User: A bulky phenylalanine at the end of a helix marks the site on this target, a DUF1659 domain-containing protein from Bacillaceae. The binder is an antibody Fv, numbered sequentially along each chain.

Target: MANLEHKHAVLKLYFEGEVTEDGKMRTKSKSYRNLRANVTADQLETVAVSLSSFSDSVYIGAEKIETMQVI

Starting design: VH: QVQLQQSGAEVKKPGESLKISCEASGYSFTSGFLGWVRQMPGKGLEWMGIILPENGYTRYSPPFQGQVTITADRSITTAYLEWSSLKASDTAMYYCAREPTYRGGTYEAPWGQGTLVTVSS VL: DIQMTQSPDSLAVSLGERATINCESSQTVLISDFNLNFLAWYQQKPGQPPKLLISWADKRASGVPDRFSGSGSGTSFTLTISSLQAEDVAVYYCQQYLSTPRTFGQGTRLEIK

Structure prediction before any mutation:
């Protein structure tokens, strides 16, 4: 019987960056590795917002990037 | 220096609507959650809900879900708490507060001065 | 929901003595990945809004005297006032701000013995 097992996850925060010559907004990011499988979405939102408040840049949002092992 | 200034005391009758305000001054209205807290006379603190002013996203404590609406207007750095139909049991002090953050080398969580709402028939 | 229980409900302590207030959460408020406890302590004097004393369990807020300290992790936390002053008469609340809904403890009334 095949299964998916948590391998690792990354929390990635996105911020507004500099405006380019053609007027487009760049984005920039900061990644936090080794995120456990059992942090709920509600808790992760709180963590992301808390961590983002330490930056002078405007926070856009966050992603969880999860890698699963097929076993 | 972040300050939260709330609108003044209100005396209302059951069934009336009400919208109270919380204006942020200082550098960061859009950095982190802003919450509303109820304190009934002689009682402790009850968390009502939060808003993330950057995108308007809200979360409510279950007893307040559907009973109040939390909004924000970024152009005037102001958050709001609104009832469509007040009840006598809504008589309380209402505070706005920022959740704890680390900003400018210090830990802070400013609170507004409170808005007393009295609802009597 | 994470329940926050404070003990004691009230206490009386002599000026200059140590006061200790405990707070227990029904679930962990620690996110070990970041070594962060989402636990705050507030002081509320009569007729005033609450004021932040401690955030992240042990970080003193701006302007808070050194006699206030926080400790603990996970589900068990302590606020300590090392040498009680007359102006410390207040109600003290703990709060978790990790999970929705955020929740406060019931409060602890501190008085001069």
């Amino acid at each position: 019987m095949a299964n998916l097992e948590h391998k690792h996850a990354v929390l990635k925060l996105y911020f507004e960056g500099e405006v380019t010559e053609d007027g487009k907004m760049r984005t920039k990011s900061k990644s936090y590795r080794n995120l456990r499988a059992n942090v709920t979405a509600d808790q992760l939102e709180t963590v992301a917002v808390s961590l983002s408040s330490f930056s002078d840049s405007v926070y856009i949002g966050a992603e969880k990037i999860e890698t699963m092992q097929v076993i | 220096q972040v300050q939260l200034q709330q609108s003044g005391a209100e005396v209302k009758k059951p069934g009336e609507s009400l919208k109270i305000s919380c204006e942020a001054s200082g550098y960061s209205f859009t950095s982190g959650f802003l919450g509303w807290v109820r304190q009934m006379p002689g009682k402790g603190l009850e968390w009502m809900g939060i808003i993330l002013p950057e995108n308007g996203y809200t979360r409510y404590s279950p007893p307040f879900q559907g009973q109040v609406t939390i909004t924000a207007d970024r152009s005037i750095t102001t958050a709001y708490l609104e009832w469509s139909s007040l009840k006598a049991s809504d008589t309380a002090m209402y505070y706005c507060a920022r959740e704890p953050t680390y900003r400018g080398g210090t830990y802070e969580a400013p609170w507004g001065q409170g808005t007393l709402v009295t609802v009597s028939s | 929901d994470i329940q926050m229980t404070q003990s004691p409900d009230s206490l009386a302590v002599s000026l200059g003595e140590r006061a200790t207030i405990n707070c227990e959460s029904s679930q962990t408020v620690l996110i070990s990945d970041f070594n962060l406890n989402f636990l705050a302590w507030y002081q509320q004097k009569p007729g005033q809004p609450p004021k932040l004393l401690i955030s992240w369990a042990d970080k003193r807020a701006s302007g808070v005297p050194d006699r206030f300290s926080g400790s603990g992790s996970g589900t068990s936390f302590t606020l300590t006032i090392s040498s009680l002053q007359a102006e410390d008469v207040a109600v003290y609340y703990c709060q978790q701000y990790l999970s929705t809904p955020r929740t406060f403890g019931q409060g602890t009334r501190l008085e001069i013995k």

What does arginine in place of heavy-chain Gly32, in CDR-H1, do?

Model: All structures and outcomes here are computed, not measured. This candidate ties with the start. Glycine only grazes target Val49, while arginine hydrogen-bonds to target Ser52 and packs against Ser53. Losses elsewhere, including a salt bridge to target Glu45, may offset that. Only edits that come out ahead are kept.

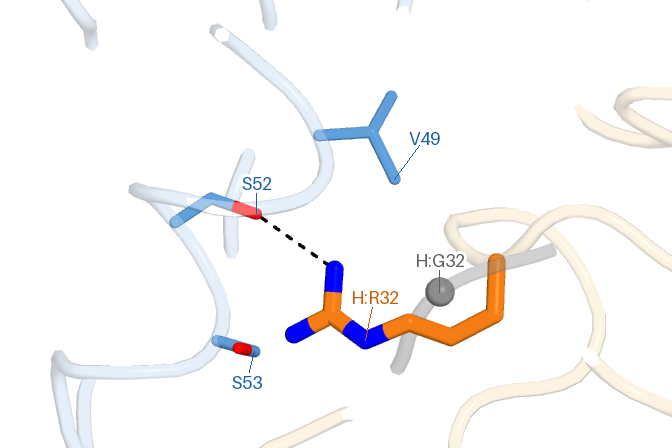
Arginine in place of heavy-chain Gly32 near target Val49, Ser52 and Ser53, with the old residue gray, the new orange and the target blue. Here and below, any dashes link polar atoms that lie close in one sampled model; the discussion ignores those that don't recur across predictions.

User: And glutamine in place of heavy-chain Phe33, next door?

Model: The prediction is about level. The ring rests on target Glu45 and Val49, which glutamine hardly reaches, so the contacts don't explain the tie.

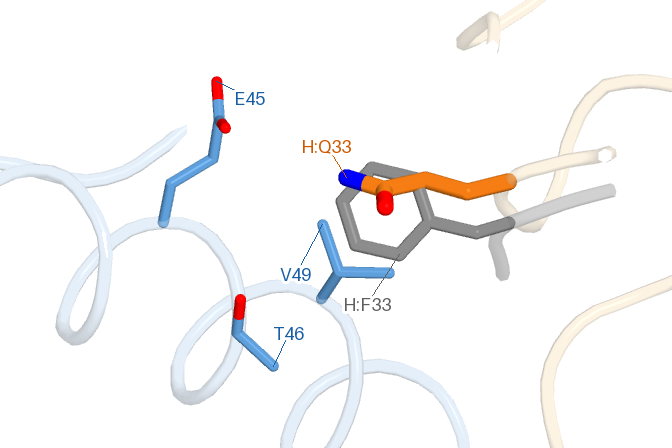
Glutamine in place of heavy-chain Phe33, with target Glu45, Thr46 and Val49.

User: What about isoleucine in place of heavy-chain Leu52 (CDR-H2), with proline in place of light-chain Leu98 (CDR-L3)?

Model: That pair comes out behind in the prediction. Originally, Leu52 lies against target Val49, while Leu98 touches target Gln43 and makes a backbone hydrogen bond to Thr46. Proline might distort its loop, but the new complex is too uncertain to blame either edit.

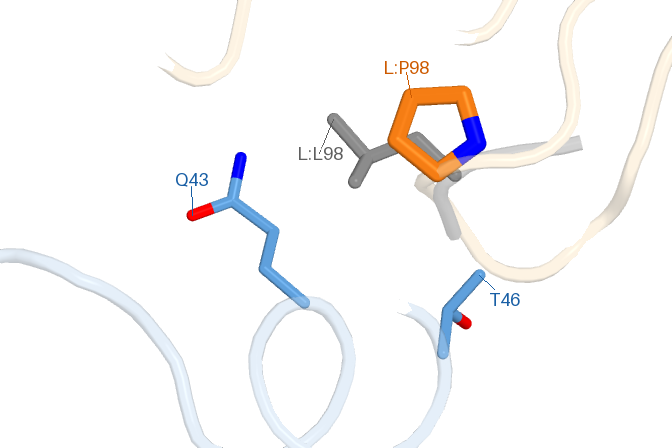
Proline in place of light-chain Leu98, with target Gln43 and Thr46.

User: Leucine in place of heavy-chain Gly32, with tyrosine in place of light-chain Leu98?

Model: By the score, this is far inferior. Both side chains grow beside the target helix, but no reliable binding arrangement emerges, so the cause stays open.

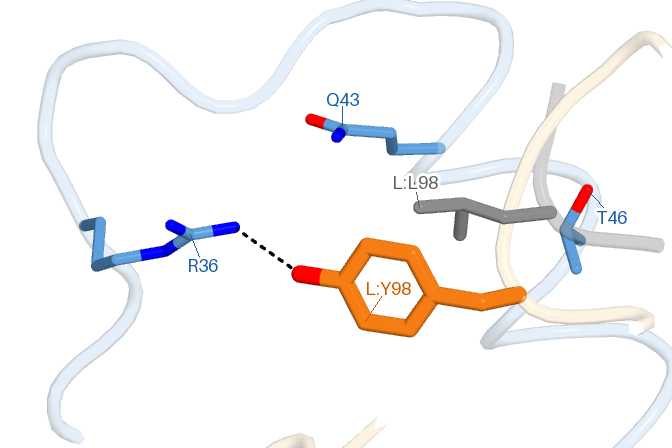
Tyrosine in place of light-chain Leu98, with target Arg36, Gln43 and Thr46.

User: How about phenylalanine in place of heavy-chain Tyr102 (CDR-H3), with tyrosine in place of light-chain Phe34 (CDR-L1)?

Model: The score hardly moves. The heavy-chain ring stays on target Phe54, and its backbone gains a hydrogen bond to target Ser53. The light-chain ring keeps target Tyr32, Leu35, Val47 and Leu51, adding a hydrogen bond to that tyrosine's backbone. A salt bridge to target Glu45 is lost, perhaps cancelling the gains.

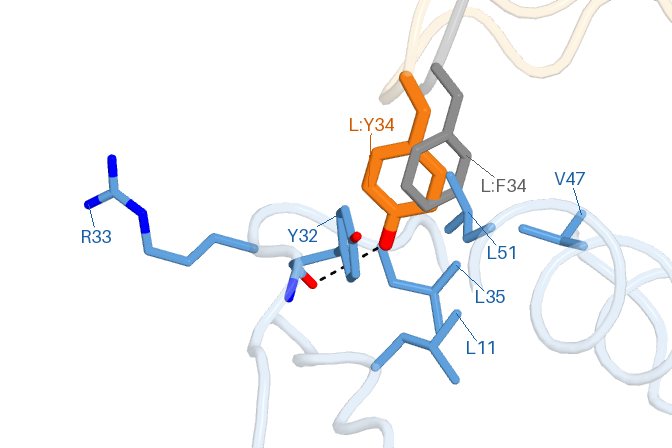
Tyrosine in place of light-chain Phe34, with target Leu11, Tyr32, Arg33, Leu35, Val47 and Leu51.

User: Glycine in place of heavy-chain Leu52?

Model: It draws level in the prediction. Leucine's contact with target Val49 disappears, but heavy-chain Pro53 now packs there and may compensate.

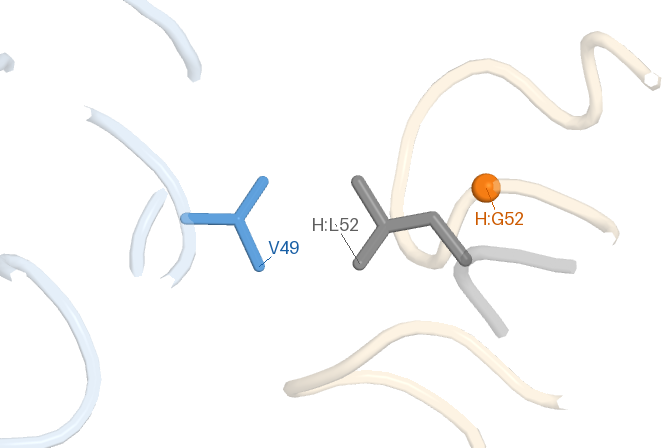
Glycine in place of heavy-chain Leu52, with target Val49.

User: Glutamate in place of light-chain Ser32, in CDR-L1?

Model: Neither design leads by the score. Serine only brushes target Arg36, whereas glutamate forms a salt bridge with it. Charge pairs exposed to water often gain little, which may apply here.

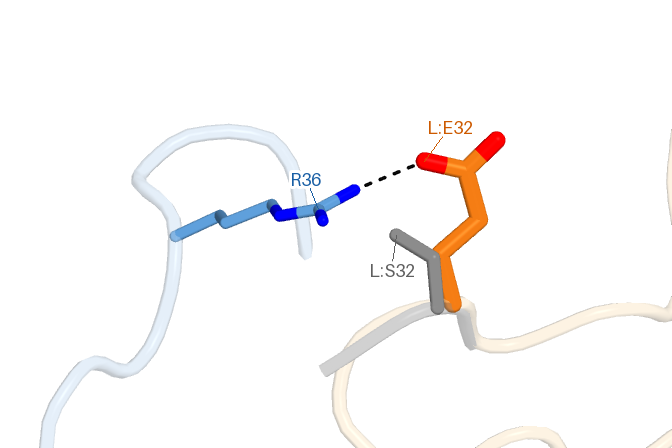
Glutamate in place of light-chain Ser32, with target Arg36.

User: What of threonine in place of heavy-chain Arg103 (CDR-H3), with lysine in place of light-chain Leu98?

Model: The predicted result is much the same. Threonine gives up arginine's faint contact with target Ser53 and Ser55. Lysine still lies against target Gln43, plausibly using its hydrocarbon stem, though the backbone bond to Thr46 goes.

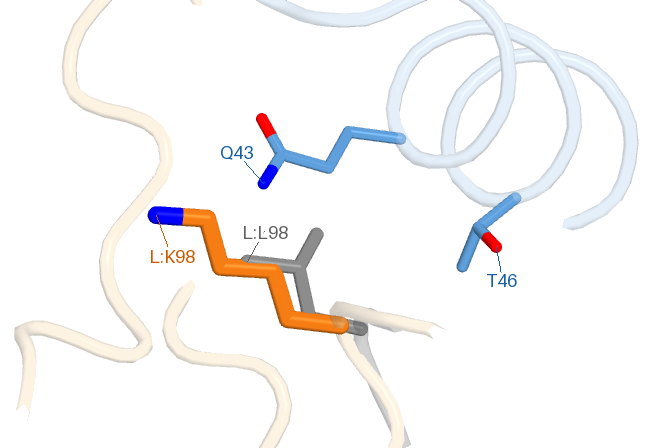
Lysine in place of light-chain Leu98, with target Gln43 and Thr46.

User: Valine in place of heavy-chain Tyr102?

Model: This candidate scores on a par with the start. Valine packs against target Phe54 as tyrosine does, suggesting that a smaller nonpolar group suffices.

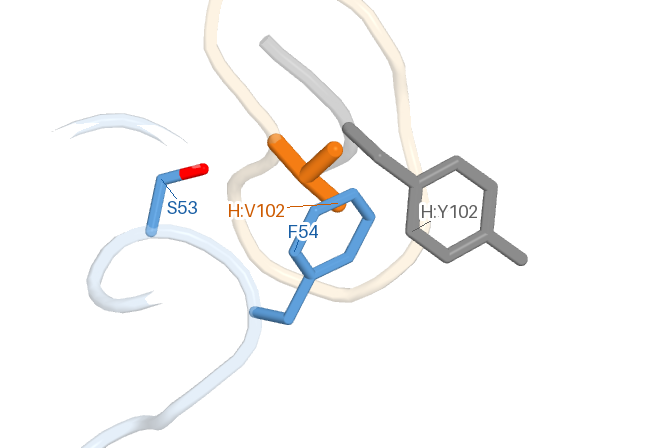
Valine in place of heavy-chain Tyr102, with target Ser53 and Phe54.

User: Lysine in place of heavy-chain Arg59, in CDR-H2?

Model: The prediction is essentially unchanged. Both form salt bridges with target Asp42 and Glu45, so either positive side chain seems to serve.

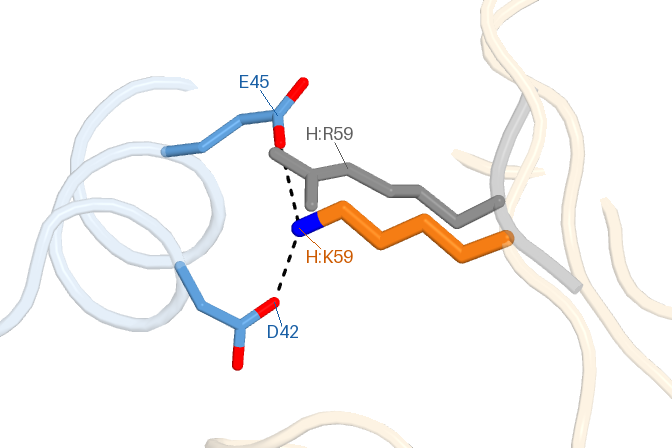
Lysine in place of heavy-chain Arg59, with target Asp42 and Glu45.

User: Valine in place of heavy-chain Glu54, in the same loop?

Model: It comes out ahead in the prediction and becomes the best design so far. Glutamate has no lasting contact, while valine lightly touches target Tyr59 and Ile60. Such slight contact explains little; removing a negative charge near these hydrophobic residues and an acidic helix may matter more.

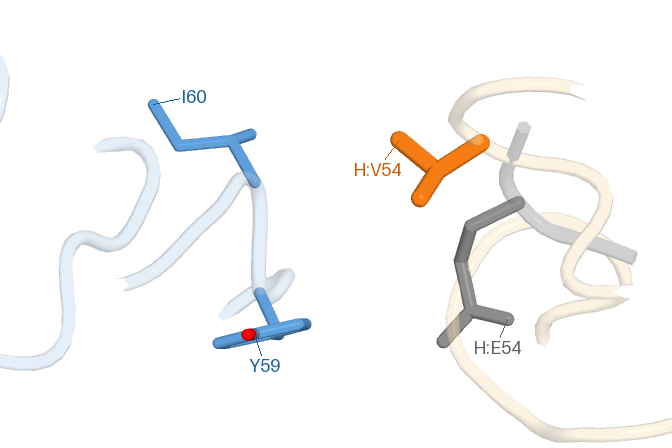
Valine in place of heavy-chain Glu54, with target Tyr59 and Ile60.

User: On that design, tryptophan in place of light-chain Ser32?

Model: The score shows no real difference. Serine, which in this design hydrogen-bonds to target Arg36, gives way to a ring that packs against it, apparently an even trade.

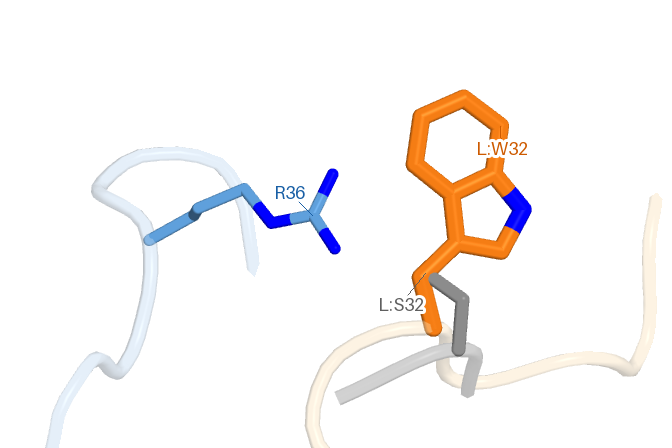
Tryptophan in place of light-chain Ser32, with target Arg36.

User: Arginine in place of light-chain Phe34?

Model: This is inferior by the score. Phenylalanine sits among target Tyr32, Leu35, Val47 and Leu51. Arginine leaves that patch, just skimming target Ser31, and the antibody shifts position. The hydrophobic patch probably accommodates a charge poorly, and new contacts with target Arg36 don't make up for it.

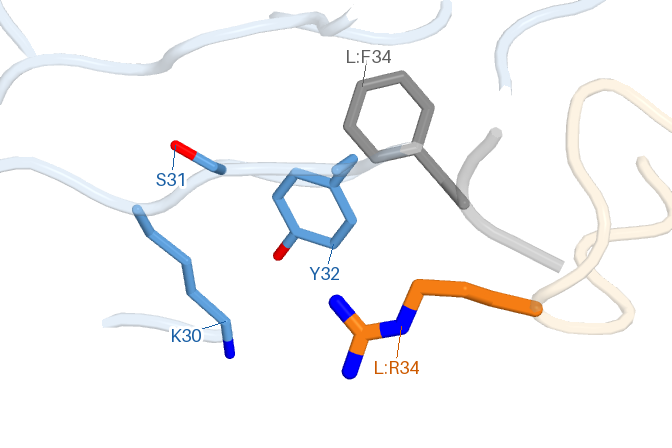
Arginine in place of light-chain Phe34, with the old binder overlaid on the new pose, beside target Lys30, Ser31 and Tyr32.

User: Tyrosine in place of both heavy-chain Phe33 and light-chain Trp56, the latter in CDR-L2?

Model: The pair is superior by the score and joins Val54 in the best design so far. Heavy-chain Tyr33 keeps the packing on target Glu45 and Val49, adds Thr46, and hydrogen-bonds to Glu45. Light-chain Tyr56 keeps tryptophan's contact with target Ser50 and adds a hydrogen bond to it. Heavy-chain Asn55 also bonds to target Glu45. Rings bearing hydroxyls seem to suit this partly polar helix, though neither edit can be credited alone.

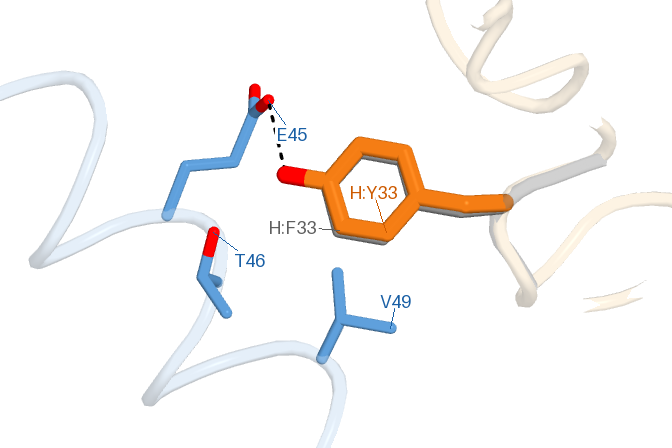
Tyrosine in place of heavy-chain Phe33, with target Glu45, Thr46 and Val49.

User: Methionine in place of heavy-chain Tyr27 (CDR-H1), with valine in place of heavy-chain Leu52?

Model: In the prediction it falls behind the best design so far. Position 27 has no steady contact either way. Valine loses leucine's packing on target Glu45 and Val49, and nearby contacts with target Tyr59 and Ile60 vanish, as does the heavy-chain Asn55 bond. The loop may be disturbed, but glycine's tie on the starting design cautions against blaming size alone.

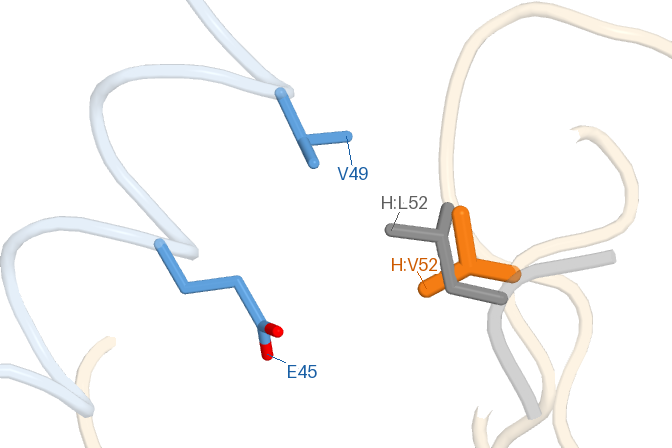
Valine in place of heavy-chain Leu52, with target Glu45 and Val49.

User: Isoleucine in place of light-chain Phe34, with serine in place of light-chain Tyr97 (CDR-L3)?

Model: The score puts this candidate behind. Isoleucine holds target Val47 and Leu51 but loses Tyr32 and Leu35. Serine, like tyrosine, scarcely meets target Thr46, yet neighboring light-chain Leu98 loses its backbone bond there. Reduced coverage of the patch is a plausible cause, though either edit could contribute.

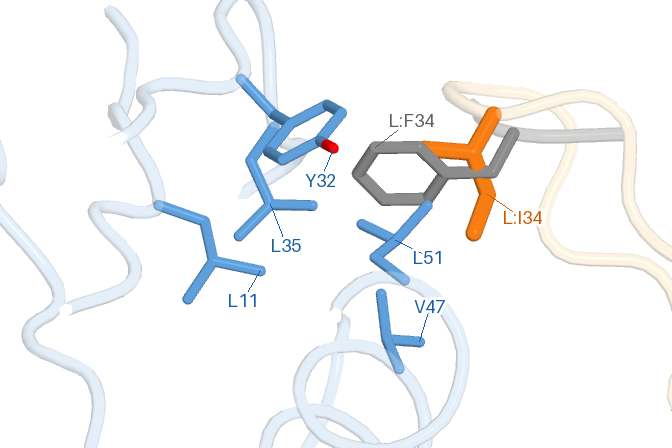
Isoleucine in place of light-chain Phe34, with target Leu11, Tyr32, Leu35, Val47 and Leu51.

User: Tyrosine in place of heavy-chain Leu52, with lysine in place of heavy-chain Arg103?

Model: Together they are inferior by the score. Tyrosine keeps leucine's contact with target Val49 but not Glu45, and neighboring contacts with target Thr46, Tyr59 and Ile60 drop away. Neither residue at 103 steadily touches the target, which points toward position 52 without proving it.

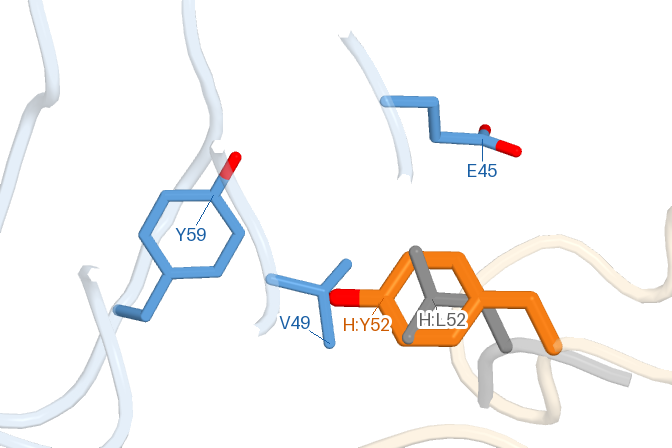
Tyrosine in place of heavy-chain Leu52, with target Glu45, Val49 and Tyr59.

User: Which design is best overall, and what does this target want?

Model: The best carries heavy-chain Tyr33 and Val54 with light-chain Tyr56. It is far superior to the start by the score, with moderate confidence in its predicted interface.

Final design: VH: QVQLQQSGAEVKKPGESLKISCEASGYSFTSGYLGWVRQMPGKGLEWMGIILPVNGYTRYSPPFQGQVTITADRSITTAYLEWSSLKASDTAMYYCAREPTYRGGTYEAPWGQGTLVTVSS VL: DIQMTQSPDSLAVSLGERATINCESSQTVLISDFNLNFLAWYQQKPGQPPKLLISYADKRASGVPDRFSGSGSGTSFTLTISSLQAEDVAVYYCQQYLSTPRTFGQGTRLEIK

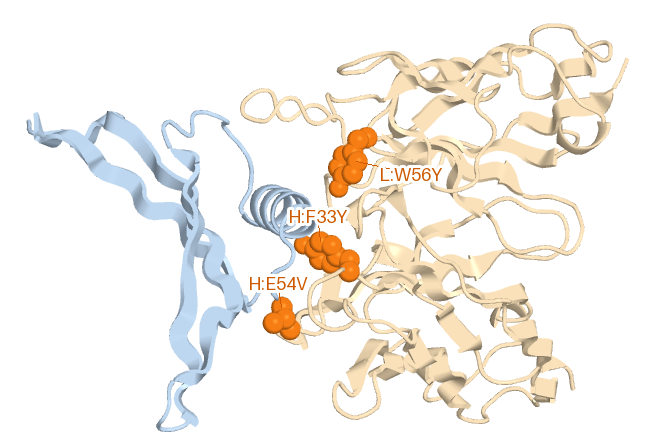
The whole final complex, with the target pale blue, the binder pale orange and the changed side chains as orange spheres.

The predictions favor an aromatic ring at light-chain 34, covering the hydrophobic patch around target Leu35, Val47 and Leu51. Along the helix, they favor tyrosines together at heavy-chain 33 and light-chain 56, bonding to target Glu45 and Ser50. Near target Ile60, they prefer valine to glutamate at heavy-chain 54.

Either arginine or lysine suits heavy-chain 59, facing target Asp42, and a ring or valine suits heavy-chain 102, against target Phe54. Light-chain 98 to 100 and 102 supply hydrogen bonds to target Asp42, Gln43 and Thr46.

The predictions argue against arginine at light-chain 34 and, on the evidence of paired edits only, against isoleucine there, proline or tyrosine at light-chain 98, and isoleucine, valine or tyrosine at heavy-chain 52.